User: Which surface of the target does this minibinder cover? The target is 2-amino-4-hydroxy-6-hydroxymethyldihydropteridine diphosphokinase from Chloroflexota.

Target: MPGHRRSCARVAAPELEDLLSRVTGFLGFGTNVGDRKKNLAQALTILNDRPDLTVLRTSSIYETEPWGLADQSMFLNMVAEIATFIPSGELLARIKKVEQDMGRKVGPRFGPRIIDIDILLLEDQVVDEPNLNVPHVSLHERAFILVPLAELAPELVHPVFGVTIATLAAKVDGRDGVKPLV

Starting binder: NEELWNILRFITKRLWILLVRLKRRRARVRREIRRGEGSEEESRRLKRMIERVVRMILRLRQMLREIENQ

Co-folded model of the target and the binder:
């Protein structure tokens, strides 16, 4: 005789709304050592390999000149849009592990990191913690972030400044030095 | 059991893409409603589809964890 128990569990409306409020985000990538294009592709592959994070799309790759006398290598920069439910703190930890794993050992210590990965935005979240700021604290000041980000999401509104990424990109200093890689 | 893990991972990636598309479609419909042009019924239908996709993603996440712990 079949029972009268309901077999389906409801997801509470506040819990579902919370998950939906943090589905997409943007990561920034930078590299200026070794095979730079391979470094970008490898970082994307490692991140996309896990089932709990999906790379949705990527910007063009941009080349920028380095600053300072000690660093003569040109940077490549790129932005990716991701989908995930991973909370910001755990996402940061995963990103740091990718950076560490891609580093080269030199002698008895880990070698220099060959990839830099930053959390740029996570929907409209604002996180202000000692080791983590979302949106990224320098996002509005860096042409090498804003140019590729504006390619993907020009109409996205910065949750703190209340203006679009396109607006920020149009006014940022150094925009002319960020050129698509041919 | 690596083959099963890969199949479930592939399905999960597809569900993420679907989720984002549904969210964006519903956002467009909600903007149309605010302009007096949209359908509340379509917005509710999209919300139900979104809820089903979220539940599938959460279920697959649990299944993948169970495989990884074996």
């Amino acid at each position: 005789m079949p029972g009268h128990r309901r077999s389906c569990a409801r997801v509470a409306a506040p819990e579902l709304e919370d998950l939906l409020s943090r589905v997409t985000g943007f990561l920034g990538f930078g590299t200026n050592v070794g095979d730079r294009k391979k470094n970008l592709a490898q970082a994307l592959t490692i991140l996309n390999d896990r089932p709990d994070l999906t790379v949705l799309r990527t910007s063009s790759i941009y080349e920028t000149e380095p600053w300072g006398l000690a660093d003569q290598s040109m940077f490549l920069n790129m932005v990716a849009e991701i989908a995930t439910f991973i909370p910001s703190g755990e996402l940061l930890a995963r990103i740091k592990k990718v950076e560490q794993d891609m580093g080269r050992k030199v002698g008895p210590r880990f070698g220099p990191r060959i990839i830099d990965i930053d959390i740029l935005l996570l929907e409209d979240q604002v996180v202000d913690e000692p080791n983590l700021n979302v949106p990224h604290v320098s996002l509005h000041e860096r042409a090498f972030i804003l140019v590729p980000l504006a390619e993907l999401a020009p109409e996205l509104v910065h949750p703190v400044f209340g203006v679009t990424i396109a607006t920020l990109a149009a006014k940022v200093d150094g925009r002319d030095g960020v050129k698509p890689l041919v | 059991n690596e083959e099963l893990w890969n199949i479930l991972r592939f399905i999960t990636k597809r569900l993420w893409i679907l989720l984002v598309r549904l969210k964006r479609r519903r956002a467009r419909v909600r903007r149309e409603i605010r302009r007096g042009e949209g359908s509340e019924e379509e917005s509710r239908r999209l919300k139900r589809m979104i809820e089903r996709v979220v539940r599938m993603i959460l279920r697959l996440r649990q299944m993948l964890r169970e495989i990884e712990n074996q």

Expert: It covers a hydrophobic patch around the target's Leu16, Leu20, Val23 and Phe85, the adjoining strands, and the loop from Arg50 to Leu53. The binder's first helix lays Trp16 on the patch and points Lys13 at the loop's backbone, while its second helix adds hydrophobic contacts. Charged pairs line the edges. All structures and binding effects here are computed, not measured, and may be mistaken.

User: Each step changes the best binder so far, the parent. Is R24K+E68A an upgrade or a downgrade?

Expert: A large predicted downgrade. The binder's Arg24 and Glu68 form salt bridges with the target's Glu81 and Arg50, and neither replacement keeps a steady contact. Lysine retains the charge but has less reach, while alanine has neither. Both bridges go together, so their shares are unclear.

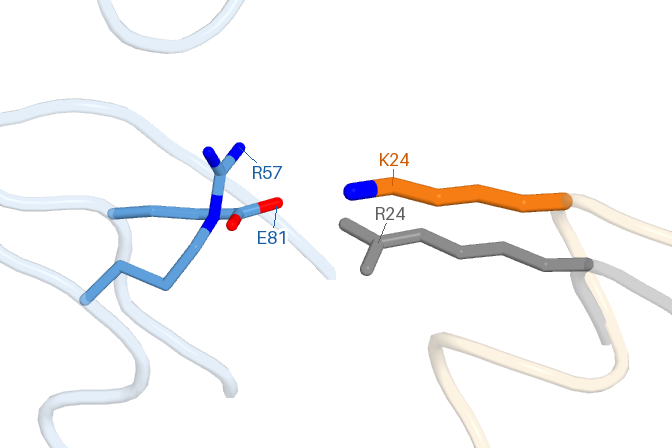
R24K beside the target's Arg57 and Glu81, with the old side chain gray, the new one orange and target residues blue. These views use one predicted model apiece and draw its polar contacts as dashes; the text goes by what most predictions agree on, which may be fewer bonds.

User: Does R9Y+W16E undermine what the parent does well?

Expert: Yes, severely, by prediction. In the parent, Arg9 hydrogen-bonds to the backbone of the target's Asn48 and Asp49, and Trp16 rests on its Thr54, Ala83, Thr84 and Phe85. The variant cannot be placed reliably, so its contacts are unknown. A charge on that largely nonpolar patch is a plausible culprit.

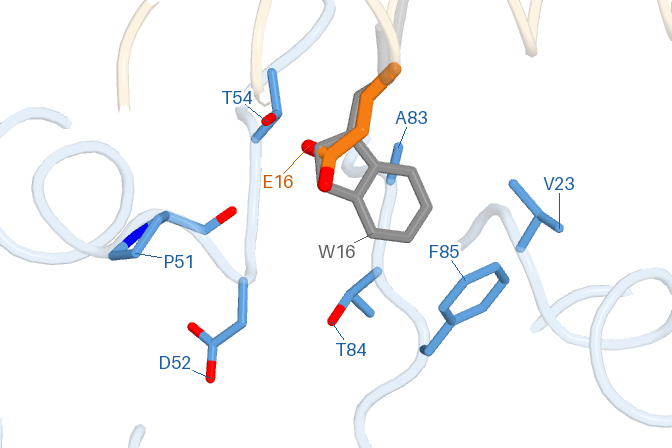
W16E, laid onto the parent's pose, near the target's Thr54, Ala83 and Phe85.

User: What is the net effect of W5Y+R9S?

Expert: A predicted loss. The binder's Trp5 lies against the target's Pro51, which the smaller tyrosine only grazes. Ser9 gives up arginine's backbone hydrogen bonds, and the binder's Glu68 loses its bridge too. This step cannot separate the two changes.

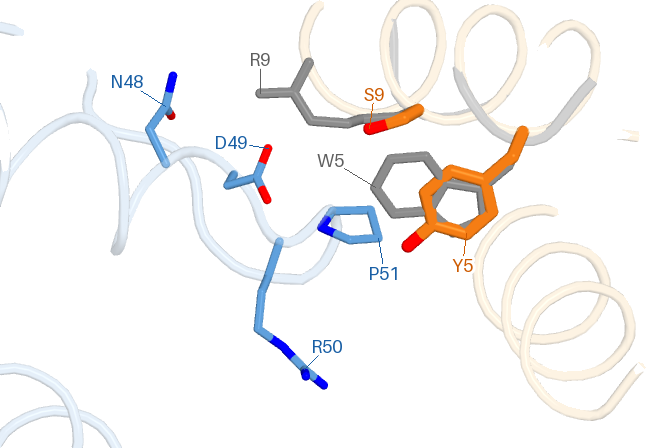
W5Y and R9S near the target's Asn48, Asp49 and Pro51.

User: Is K13L+W16Y a move up or down?

Expert: Far down, in the model. The binder's Lys13 donates hydrogen bonds to the backbone of the target's Asn48, Arg50 and Leu53, which leucine's side chain cannot do. The binder shifts pose, with Leu13 meeting the target's Leu16 and Tyr16 lying on its Val23, Thr24, Ala83 and Phe85. The lysine may help hold the helix in register.

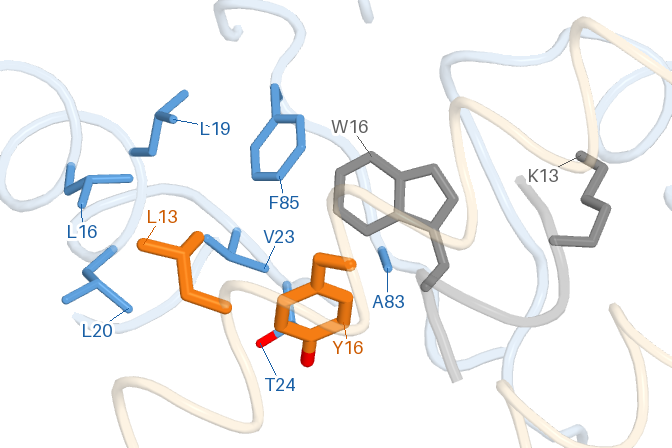
K13L and W16Y with the target's Leu16, Val23, Thr24 and Phe85.

User: Does K13M+L64Y erode the parent's binding?

Expert: Yes, it is predicted to erode it badly. Tyr64 sits on the target's Pro51 as leucine does, but Met13 merely brushes the target's Thr54. Methionine has roughly lysine's length without its charged tip, so the missing hydrogen bonds are the likelier cause.

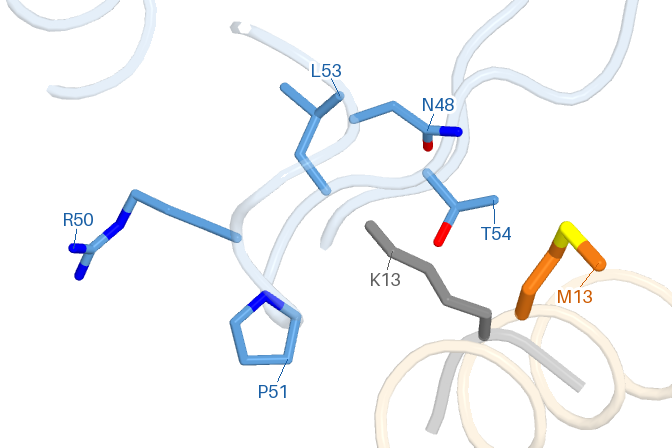
K13M near the target's Asn48, Arg50, Leu53 and Thr54.

User: What does W16G do on balance?

Expert: It brings a large predicted loss. Tryptophan's broad packing and its hydrogen bond to the target's Pro51 backbone give way to a faint touch on Phe85. Small contacts gained by the binder's Ile17, Val20 and Val54 do not compensate. The site seems to need filling, and glycine may also destabilize the helix.

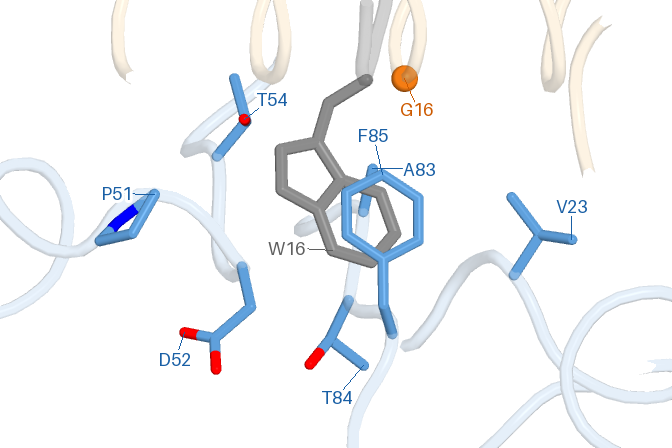
W16G facing the target's Pro51, Thr54, Ala83 and Phe85.

User: Upgrade or downgrade for W16F+K23R?

Expert: A predicted upgrade, and it becomes the parent. Phe16 lies on the target's Asp52, Ala83, Thr84 and Phe85, so tryptophan's hydrogen bond appears dispensable. Arg23 preserves lysine's contacts with the target's Leu20 backbone, Val23 and Glu123. A compact ring may fit better, or arginine may hold those partners better, but neither change can claim the gain alone.

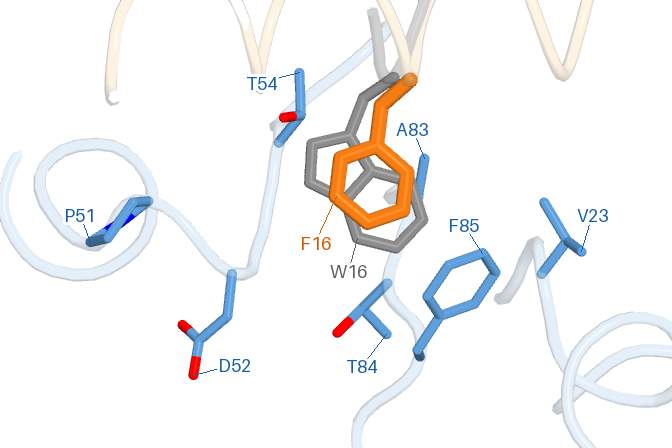
W16F among the target's Asp52, Ala83, Thr84 and Phe85.

User: Does L58Y+E68F undercut this parent?

Expert: Yes, heavily, according to the prediction. The binder's Leu58 touches the target's Leu19 and Phe85, whereas the bulkier tyrosine trades Phe85 for Val11. Phe68 loses the bridge to the target's Arg50 and finds no lasting partner. A new hydrogen bond from the binder's Gln70 to Arg50 does not rescue it.

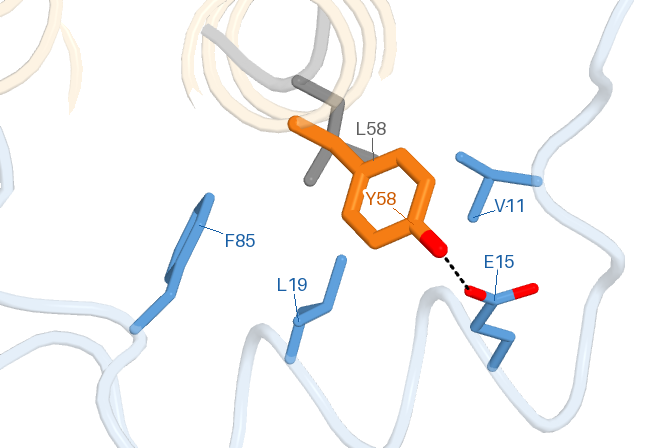
L58Y near the target's Val11, Leu19 and Phe85.

User: Where does F16Y+I17L leave binding overall?

Expert: At a predicted net loss. Tyr16 meets the same target residues as phenylalanine, and Leu17 skims the target's Leu56 where isoleucine skims both Thr54 and Leu56. Such similar contacts do not explain the result, though the added hydroxyl might be costly to bury.

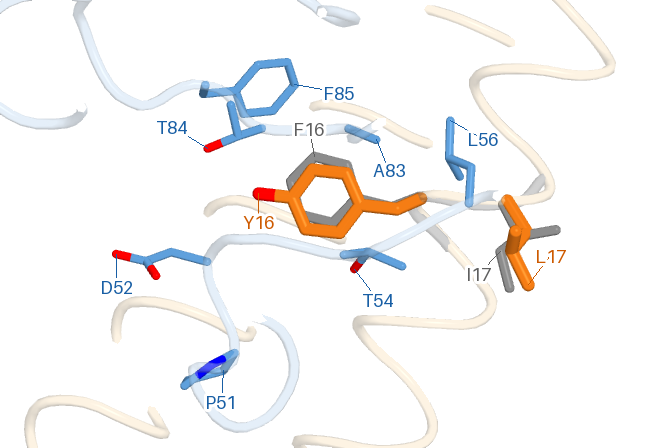
F16Y and I17L beside the target's Thr54, Leu56, Ala83 and Phe85.

User: Is R61K+E68D an improvement or a setback?

Expert: A setback, as modelled. Lys61 loses arginine's light touch on the target's Phe85, and Asp68 fails to keep the bridge to its Arg50. Both charges are conserved, which suggests that reach matters, most plausibly at position 68.

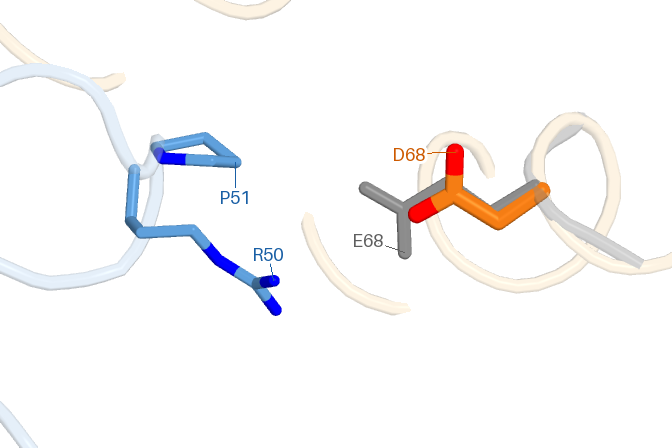
E68D near the target's Arg50 and Pro51.

User: Does R35G weaken what the parent has?

Expert: No, it is predicted to keep pace. Neither residue makes a sustained contact with the target, which probably explains the tolerance. The parent keeps Arg35.

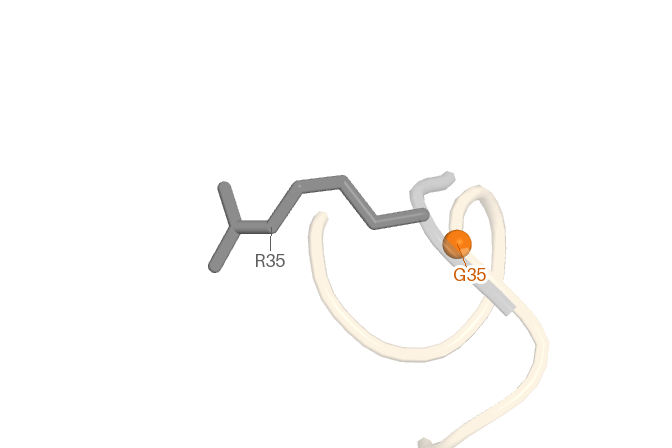
R35G, with no target residue close enough to be drawn.

User: What is the net result of R9S alone?

Expert: Essentially no predicted effect, so the parent stands. Serine forfeits Arg9's salt bridge to the target's Asp49 and its backbone hydrogen bonds, yet they appear expendable, perhaps because water competes for them. That casts suspicion on W5Y in the earlier pair, although the parent differs.

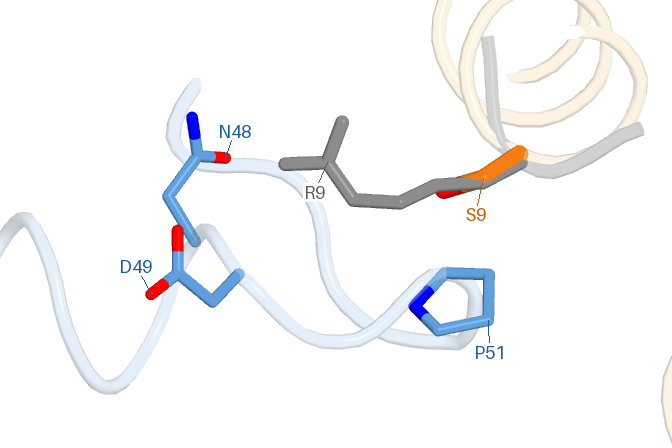
R9S beside the target's Asn48, Asp49 and Pro51.

User: Is K13S an upgrade or a downgrade?

Expert: A steep predicted downgrade. Serine hydrogen-bonds to the target's Thr54 but loses lysine's bonds to the Asn48, Arg50 and Leu53 backbone. This lone change supports what the leucine and methionine variants suggest: the loop's carbonyls favor a long side chain with a positive tip.

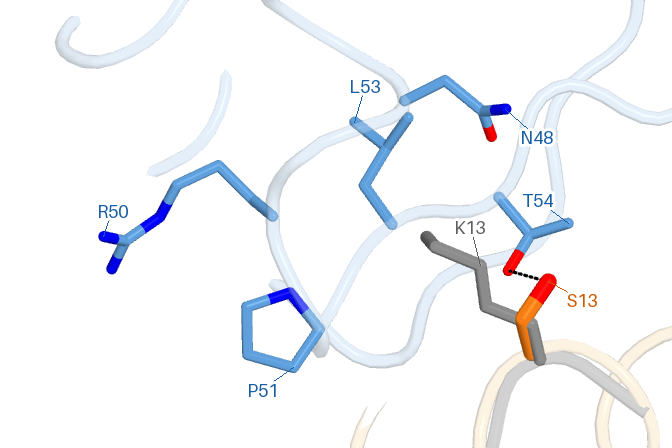
K13S facing the target's Asn48, Arg50, Leu53 and Thr54.

User: Does R61L undermine the parent?

Expert: No, it is predicted to build on it, and becomes the new parent. Arginine hardly reaches the target's Phe85, while leucine settles against its Pro51 and Asp52. The binder's Lys13 and Phe16 also gain contact with the target's Thr54. A compact nonpolar side chain probably seats the helices more snugly against the loop.

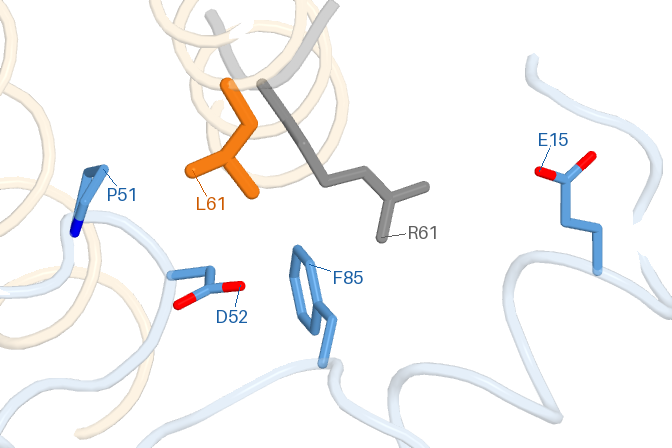
R61L near the target's Pro51, Asp52 and Phe85.

User: What is the net effect of F16H+R23N?

Expert: A loss is predicted. His16 gains a hydrogen bond to the target's Thr54 but no longer packs against Thr84 and Phe85. The short, neutral Asn23 loses the bridge to the target's Glu123 and the bond to its Leu20 backbone. Either change could be responsible.

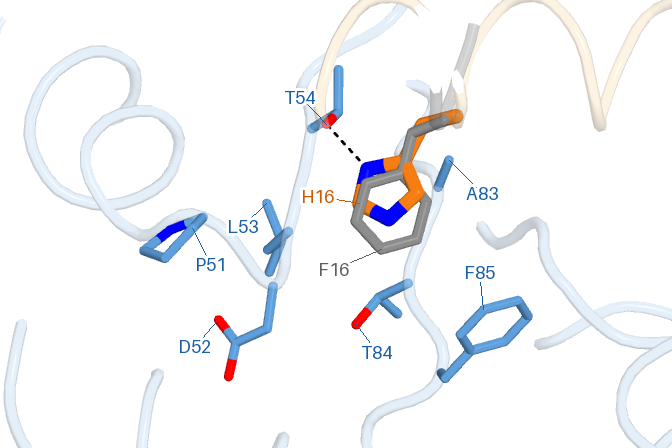
F16H among the target's Asp52, Thr54, Ala83 and Phe85.

User: Which design comes out best?

Expert: The one carrying W16F+K23R+R61L, with a confidently modelled interface and far better predicted binding than the start.

Final binder: NEELWNILRFITKRLFILLVRLRRRRARVRREIRRGEGSEEESRRLKRMIERVVRMILRLLQMLREIENQ

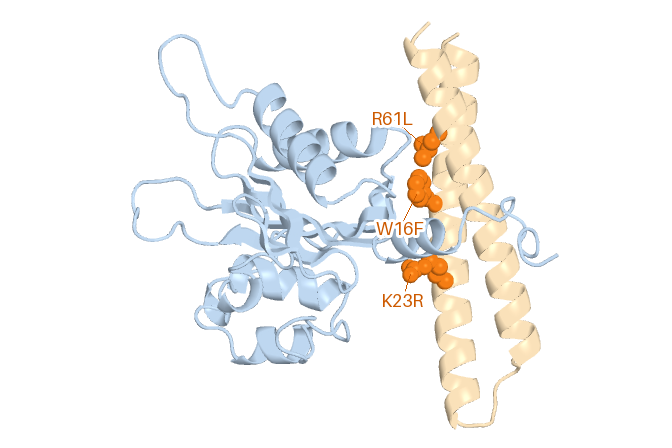
The final complex, with the target pale blue, the binder pale orange and side chains that differ from the start as orange spheres.

User: So what does this target want from a binder?

Expert: The predictions favor lysine at binder position 13 for the target's loop backbone, a nonpolar ring such as phenylalanine at 16 for the patch around Ala83 and Phe85, and leucine at 61 against Pro51 and Asp52. Lys13, a filled position 16 and Leu61 each have support from a single change.

Paired changes suggest keeping the binder's Trp5 and Leu58 for packing, along with long charged side chains at the edges: Arg23, Arg24 and Glu68 for the target's Glu123, Glu81 and Arg50. Binder positions 9 and 35 look more forgiving. The predictions argue against removing the charged tip at 13, leaving 16 empty or making it polar, and shortening the side chains that form those edge bridges, even when the charge stays the same.